# Side-chain swaps at the interface of a minibinder and a monoamine oxidase

The starting design is a helical minibinder of 69 residues that rests its third and fourth helices against a surface, made mostly of loops, on a monoamine oxidase from Halobacteriales.

Target sequence: MSSEKDSQGDEGTDTDGDRTGKGDGSEGGVFEAIEVGDSYRTGGRTITDADVMNFAGVSGDFNHLHTDAERMRETAFGGRIAHGMLVLSAATGLIWQTRDDAEREAVVAFYGIDSLRFVAPVFVDDTIYLVVEVIDTESRDPPVANGVVRYAIDVRNQNEETVLACEILSLLR

Starting binder sequence: PDFLDSLPPELRPYADDPDFQAWVENLLSAPPTEVTFYDILLDGRGLGMSDKAYQVFYKWFLELRRARR

The two are predicted to dock like this:
């Protein structure tokens, strides 16, 4: 995904601690500014038929659950559903889109996912958003990375019902 | 139980079943991440609920849960 704006943060942006406090890894960086309990809500994303078909093509998963509208109308679901892995993938995109430039620059790696649950189906044309909360931080020795942040992820639909829950780990400096 | 006051007509056959009543009470008390759509579907099938009845049930249950927030 490319940036929505050509203008980038520059030396004039107010980014607390990003250039002060060189030293023992407890100062100055994006990781050090993140605190347990920090939380936010992302913008929404509608999961369209095009998204489902593109994901089927990329993944090879053409299960009738995602592709056969007539058959699905008569099931307990009542309609076609998105792949659970598509929903997870879209969720990670919403996290990225919500981060500011300093946080984006600080990400070293998508480090892991724990405790993933597919809680309820996401139907074609449902809109999802996330509630994200920092639930743990773990320092690492500089200079490679300053630490691992653990985020609780609650993916909700347009009716505010949880559809997917997990914990995402990011390696940051 | 007072939730029966809003029970959809399609679900009337279950209204006086104590297993159904206890099941709904338990669902209303559980966190969503502990009892998923899929768990509820399997329970409903165990009570003899058709897929069509389940579509009606799940929508009704979500409204009950939302009203209690």
């Amino acid at each position: 995904m490319s940036s929505e704006k050509d203008s980038q943060g520059d030396e004039g942006t107010d980014t607390d601690g990003d250039r002060t406090g060189k030293g023992d890894g407890s100062e100055g960086g994006v990781f050090e500014a993140i605190e347990v309990g920090d939380s936010y809500r992302t913008g929404g994303r509608t999961i369209t038929d095009a998204d489902v078909m593109n994901f089927a093509g990329v993944s090879g998963d053409f299960n009738h659950l995602h592709t056969d509208a007539e058959r699905m109308r008569e099931t307990a679901f009542g309609g076609r559903i998105a792949h659970g892995m598509l929903v997870l993938s879209a969720a990670t995109g919403l996290i990225w889109q919500t981060r500011d430039d300093a946080e984006r620059e600080a990400v070293v790696a998508f480090y892991g996912i724990d405790s993933l649950r597919f809680v309820a189906p996401v139907f074609v044309d449902d809109t999802i958003y996330l509630v994200v909360e920092v639930i743990d931080t773990e320092s690492r020795d500089p200079p490679v990375a300053n630490g691992v942040v653990r985020y609780a992820i609650d993916v909700r639909n347009q009716n505010e019902e949880t559809v997917l829950a997990c914990e995402i780990l990011s390696l940051l400096r | 139980p007072d939730f029966l006051d809003s029970l959809p007509p399609e679900l009337r056959p279950y209204a006086d079943d104590p297993d159904f009543q206890a099941w709904v009470e338990n669902l209303l008390s559980a966190p969503p991440t502990e009892v998923t759509f899929y768990d509820i579907l399997l329970d409903g099938r165990g009570l003899g609920m058709s897929d069509k009845a389940y579509q009606v049930f799940y929508k009704w249950f979500l409204e009950l849960r939302r009203a209690r927030r």

Binder T36, F37 and Y38 meet a patch formed by target F77, V119, A120 and P121. Binder L41, D51, Y54 and Q55 gather around target A76, while binder K52 pairs with target E74. At the binder's C-terminal end, R65, R66 and R69 form salt bridges with target E161.

All structures and effects described here come from computational prediction, not measurement. Each mutant is made from the incumbent, the best design up to that point.

## Helix 3 and the C-terminal arginines

The first mutant swaps F to Y at position 37, Y to F at 38, L to Y at 41 and R to M at 66. The original helix 3 residues touch target A76, F77 and V119 to P121, and R66 pairs with target E161. With these swaps, the binder is predicted to end up binding far worse. It cannot be placed reliably, so contacts do not identify a cause.

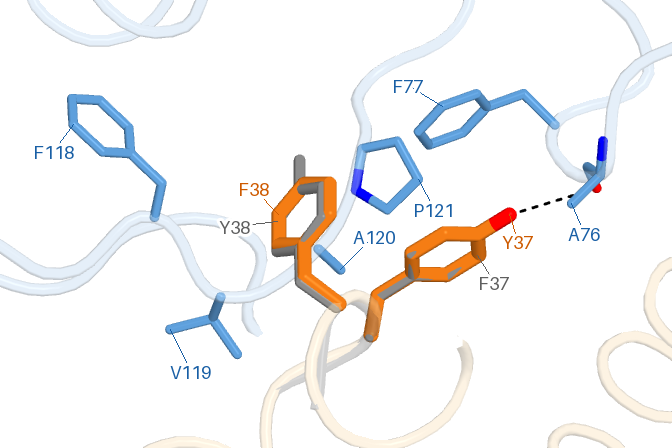
F to Y at position 37 and Y to F at 38 near target F77 and V119 to P121, with old side chains gray, new ones orange and target residues blue. These views use one predicted model apiece and draw its polar contacts as dashes; the text goes by what most predictions agree on, which may be fewer bonds.

Next come R to E at position 65 and R to H at 69. Both arginines pair with target E161, and R69 also hydrogen-bonds to the backbone of target E160. This amounts to a predicted downgrade to binding. The pose is uncertain, but losing positive charge beside an acidic loop is a plausible cause.

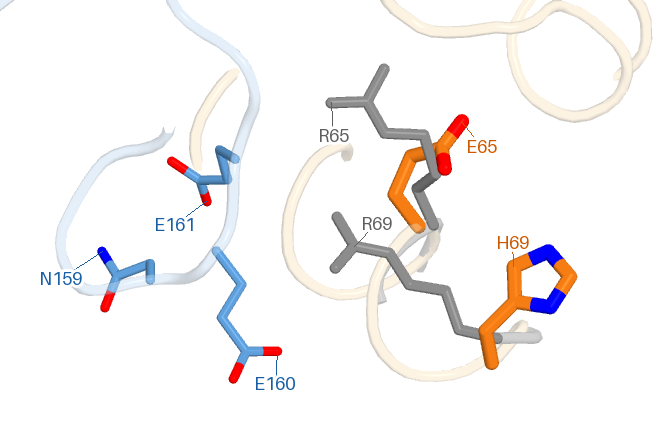
R to E at position 65 and R to H at 69, with target N159, E160 and E161.

Swapping Y to G at position 38 and R to H at 65 replaces a ring against target F77 and a salt bridge partner of target E161. The pair greatly weakens modelled binding. No dependable pose emerges, though glycine may cost both packing and helix stability.

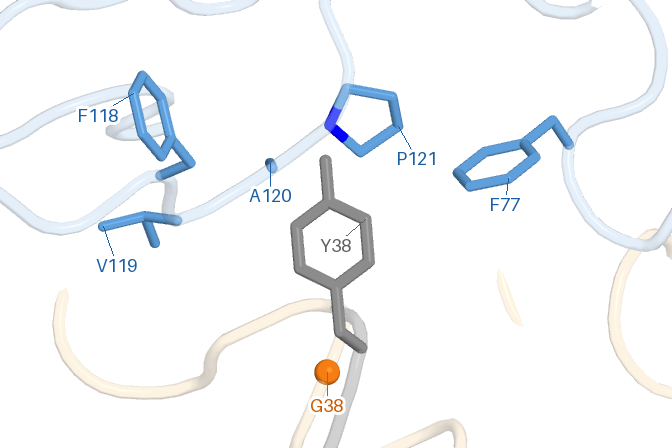
Y to G at position 38, with target F77 and F118 to P121.

Another mutant carries F to M at position 37, A to E at 53 and L to V at 62. F37 lies against target F77, A120 and P121, A53 has no lasting contact, and L62 touches target E161. This binder is computed to bind more strongly than the starting design and becomes the incumbent. M37 keeps the backbone hydrogen bond to target V119, and V62 also reaches target N159. Binder Y38 gains contact with target V119 and a hydrogen bond to the A120 backbone, and binder P32 meets target T162, although D51 loses its bond to target A76. Flexible methionine may let Y38 settle closer, but no swap is isolated.

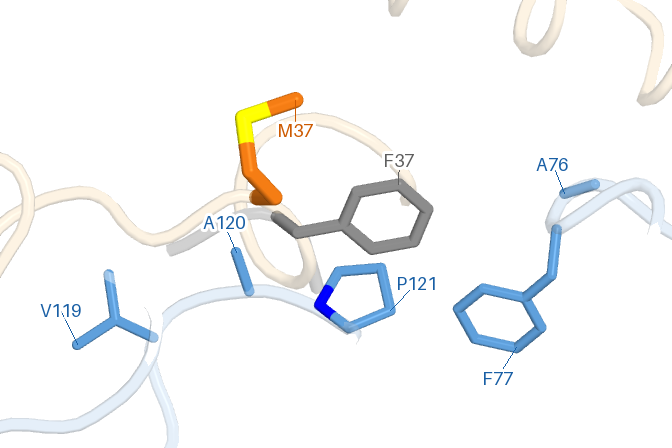
F to M at position 37, with target F77, V119, A120 and P121.

## Around the target's A76 loop

The next swaps are M to W at position 37, which touches target A120, and Q to I at 55, which hydrogen-bonds to the target T75 backbone. The binder ends up with worse predicted binding. W37 spreads onto target A76, F77 and P121, but binder Y38 loses contacts, including its bond to target A120, and I55 touches only target A76. Crowding of Y38 and the missing hydrogen bond donor at 55 may both contribute.

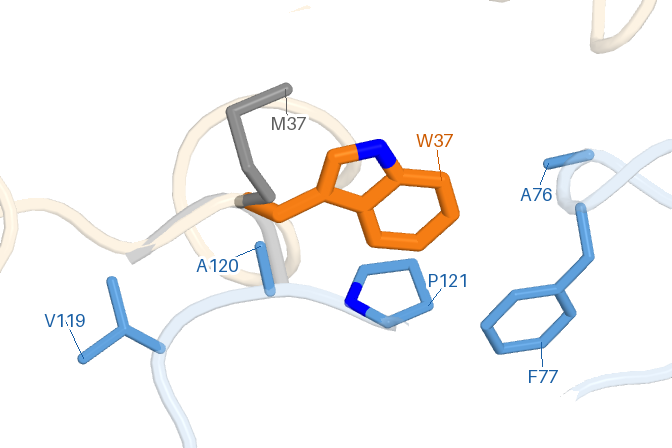
M to W at position 37, with target A76, F77 and V119 to P121.

P to A at position 32 and L to Q at 41 alter residues resting on target T162 and A76, respectively. The computed result is a downgrade. A32 only grazes target V119, while Q41 still meets target A76. Lost proline packing, or a polar amide beside the alanine methyl, could be responsible.

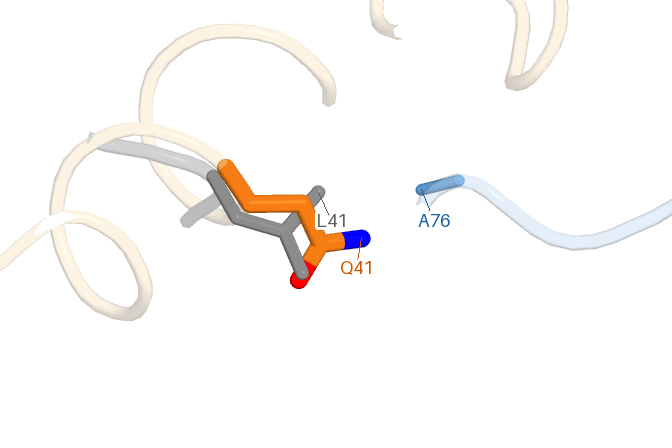
L to Q at position 41, with target A76.

A further mutant swaps Y to K at position 54, Y to E at 58 and R to T at 69. The tyrosines contact target A76 and F123, respectively, and R69 brushes target E160. The combination sharply weakens predicted binding and leaves the placement unresolved. Charged groups may be poor substitutes for these rings when introduced together.

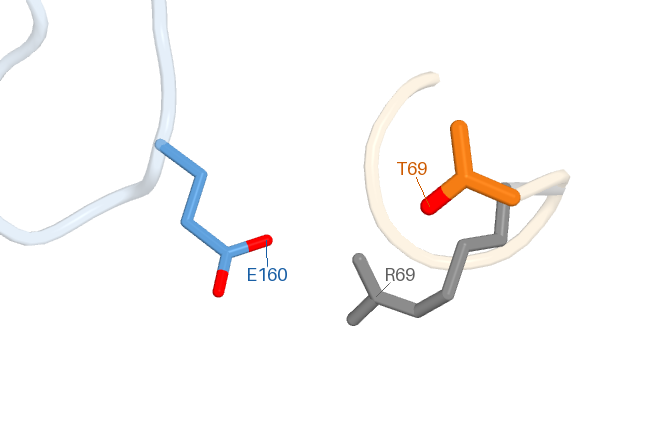
R to T at position 69 near target E160, with the mutant laid onto the incumbent's pose.

M to F at position 37 comes with L to E at 42, D to N at 51 and Q to R at 55. M37 touches target A120, L42 has no stable partner, and D51 and Q55 meet target T75 and A76. This binder is expected to bind about as strongly as the incumbent, which stays. F37 regains target F77 and P121, and N51 and R55 bond to the backbones of target E74 and T75. Binder Y58 gains a bond to target E161, but Y38 loses contacts along target F118 to A120, so gains and losses may cancel.

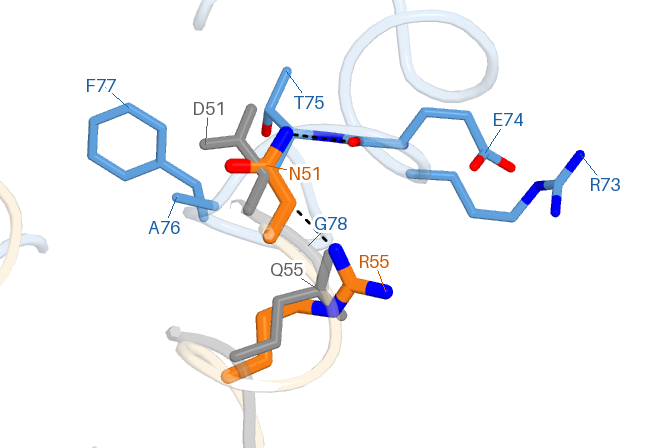
Q to R at position 55 and D to N at 51, with target R73 to G78.

The following mutant has L to E at position 41, Y to V at 58 and R to L at 69, where the old residues touch target A76, F123 and, faintly, E160. The binder ends up far worse in modelled binding. Its pose is unreliable, so a penalty for burying glutamate beside target A76 is only a possibility.

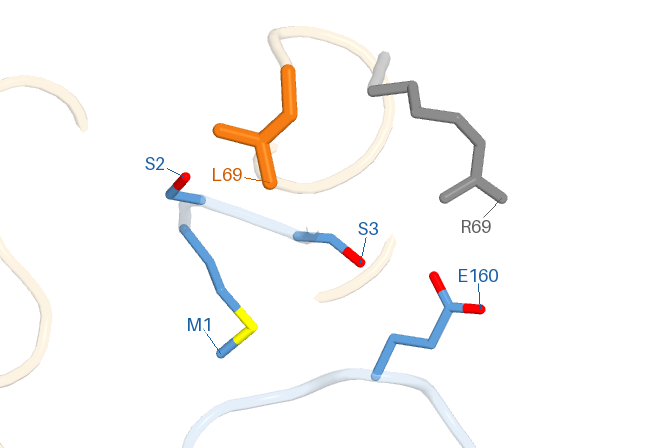
R to L at position 69, with target E160 and M1 to S3.

M to I at position 37 and D to Q at 51 change a residue bonded to the target V119 backbone and another lying against target T75 and A76. This is a large predicted downgrade, with no trustworthy pose. Branched isoleucine may disturb the backbone pairing, or the longer glutamine may fit poorly.

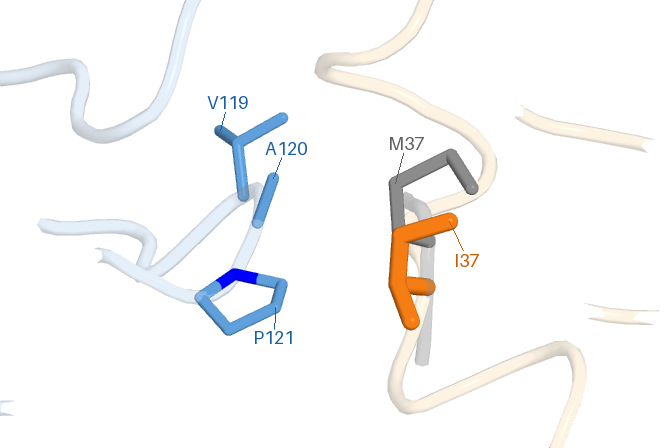
M to I at position 37, with target V119, A120 and P121.

Y to L at position 38 is paired with D to L at 51. Y38 spans target F77 and F118 to P121, bonding to the A120 backbone, while D51 meets target T75 and A76. These swaps greatly weaken computed binding. The new contacts are uncertain, but leucine supplies neither a broad ring nor a polar tip, which may matter at either site.

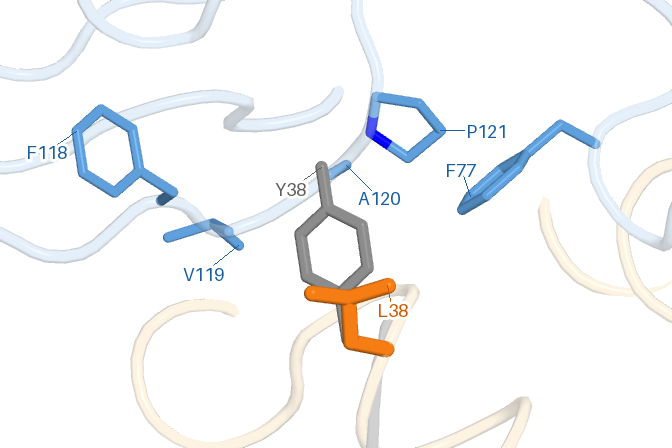
Y to L at position 38 near target F77 and F118 to P121, with the mutant laid onto the incumbent's pose.

Next are D to T at position 51, Q to E at 55 and R to H at 69. D51 and Q55 sit on target T75 and A76, and R69 skims target E160. This binder is predicted to bind far more weakly than the incumbent and has no settled pose. One possible reason is that glutamate cannot donate a hydrogen bond to a backbone carbonyl.

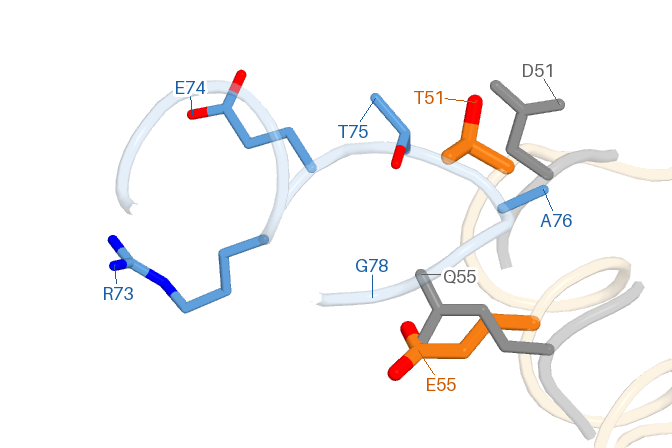
Q to E at position 55 and D to T at 51, with target R73 to A76 and G78.

Another mutant swaps L to F at position 41, D to Y at 51, R to K at 65 and R to N at 66. L41 and D51 flank target A76, R65 pairs with target E161, and R66 bonds to target N159. Predicted binding ends up far worse. No credible pose is available, though the added rings may overcrowd the loop.

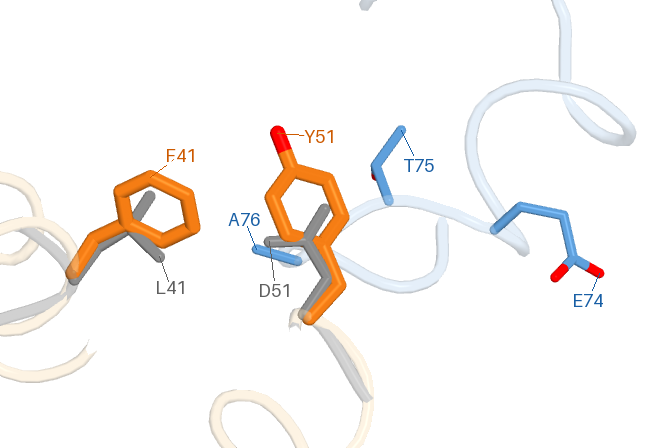
D to Y at position 51 and L to F at 41 near target E74 to A76, with the mutant laid onto the incumbent's pose.

## The target's R117 strand and neighboring loops

L to I at position 27 changes a helix 2 residue without persistent target contact, and T to V at 33 changes a loop residue that grazes target R117, V119 and A165. The pair is a predicted upgrade to binding, and both swaps carry forward. V33 makes a backbone hydrogen bond to target R117, while binder P32 leaves target T162. Because valine's side chain cannot hydrogen-bond, the benefit may come from a repositioned loop, through either swap.

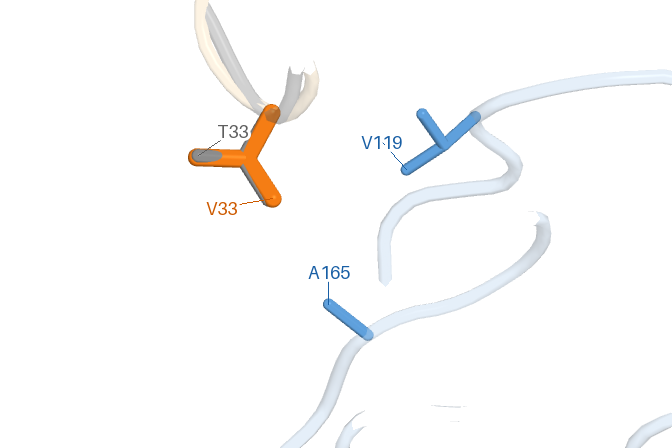
T to V at position 33, with target V119 and A165.

D to Q at position 43 is combined with Y to F at 54, Q to R at 55 and Y to R at 58. D43 lacks a regular partner, Y54 touches target A76, Q55 bonds to the backbones of target R73 and T75, and Y58 meets target F123. The set strengthens modelled binding and gives a new incumbent. F54 and R58 keep their predecessors' partners, and R55 retains the T75 bond while reaching target F77. Binder M37 gains target P121, although R69 loses a salt bridge to target E161 and nears the like-charged target R156. Arginine's reach at 55 may help, but the same swap appeared in a neutral mutant.

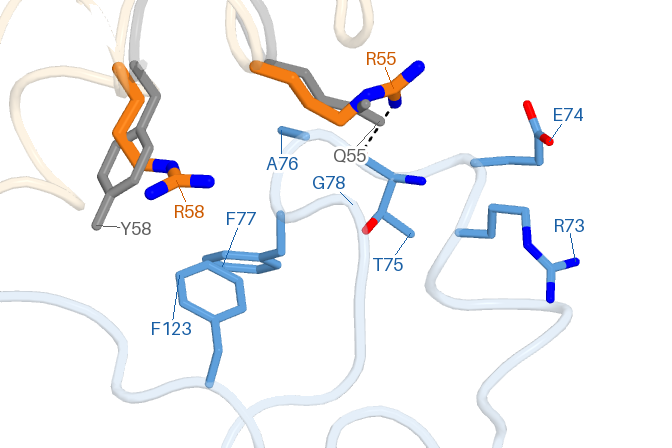
Q to R at position 55 and Y to R at 58, with target R73 to G78 and F123.

The next mutant carries P to E at position 32, D to T at 51 and R to L at 55. P32 lightly touches target V119, D51 meets target T75 and A76, and R55 runs along target T75 to G78. This binder is computed to bind far more weakly than the incumbent. E32 bonds to the target T162 backbone, but T51 loses target A76, and L55 loses target G78 and the T75 bond. A looser hold on that loop probably outweighs the gain.

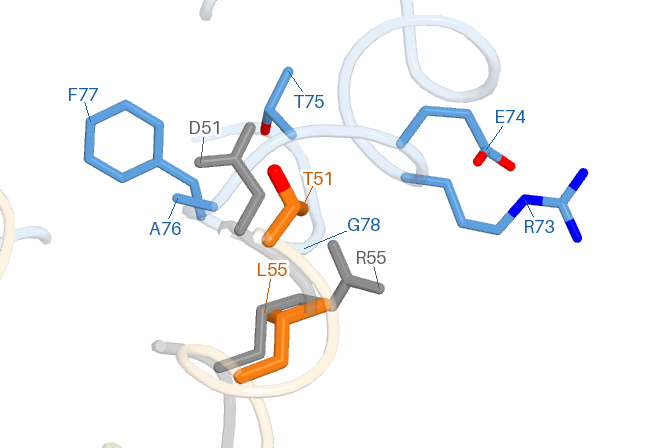
R to L at position 55 and D to T at 51, with target R73 to G78.

M to Y at position 37 accompanies Y to M at 38, R to Y at 45 and R to N at 66. M37 and Y38 together cover target F77 and V119 to P121, R45 brushes target A76, and R66 pairs with target E160. The binder ends up with far worse predicted binding. Y37 reaches target F77, but M38 keeps only F77, Y45 remains marginal, and N66 trades the salt bridge for a bond to the target N159 backbone. Binder F54 and R55 also lose packing. Removal of the Y38 ring is a likely contributor.

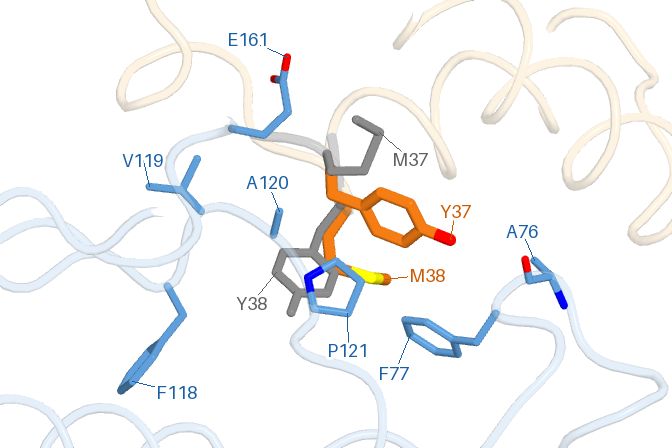
M to Y at position 37 and Y to M at 38, with target F77 and F118 to P121.

## The whole interface

The best design carries I27, V33, M37, Q43, E53, F54, R55, R58 and V62. It is predicted to bind far better than the start, and its interface is modelled with confidence.

Final binder sequence: PDFLDSLPPELRPYADDPDFQAWVENILSAPPVEVTMYDILLQGRGLGMSDKEFRVFRKWFVELRRARR

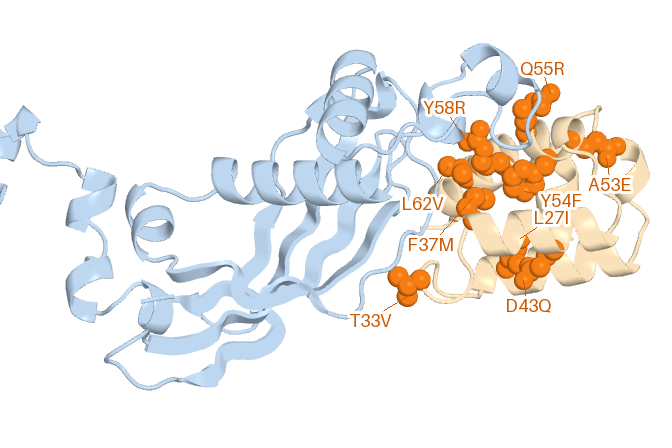
The final complex, with the target pale blue, the binder pale orange and side chains that differ from the start as orange spheres.

Against target F77 and V119 to P121, the predictions favor methionine at binder position 37, its backbone paired with V119, beside tyrosine at 38. Around target A76, they favor leucine at 41, a short polar residue such as aspartate at 51, an aromatic ring at 54 and a long hydrogen bond donor, arginine or glutamine, at 55. Tyrosine or arginine at 58 reaches target F123, and arginines at 65, 66 and 69 complement target E160 and E161.

The predictions disfavor replacing Y38, placing tryptophan or tyrosine at 37, putting bulky or branched aliphatic residues at 51, removing the donor at 55 and stripping positive charge from the C-terminal end. Every mutant combines several swaps, so these preferences for individual positions remain inferences.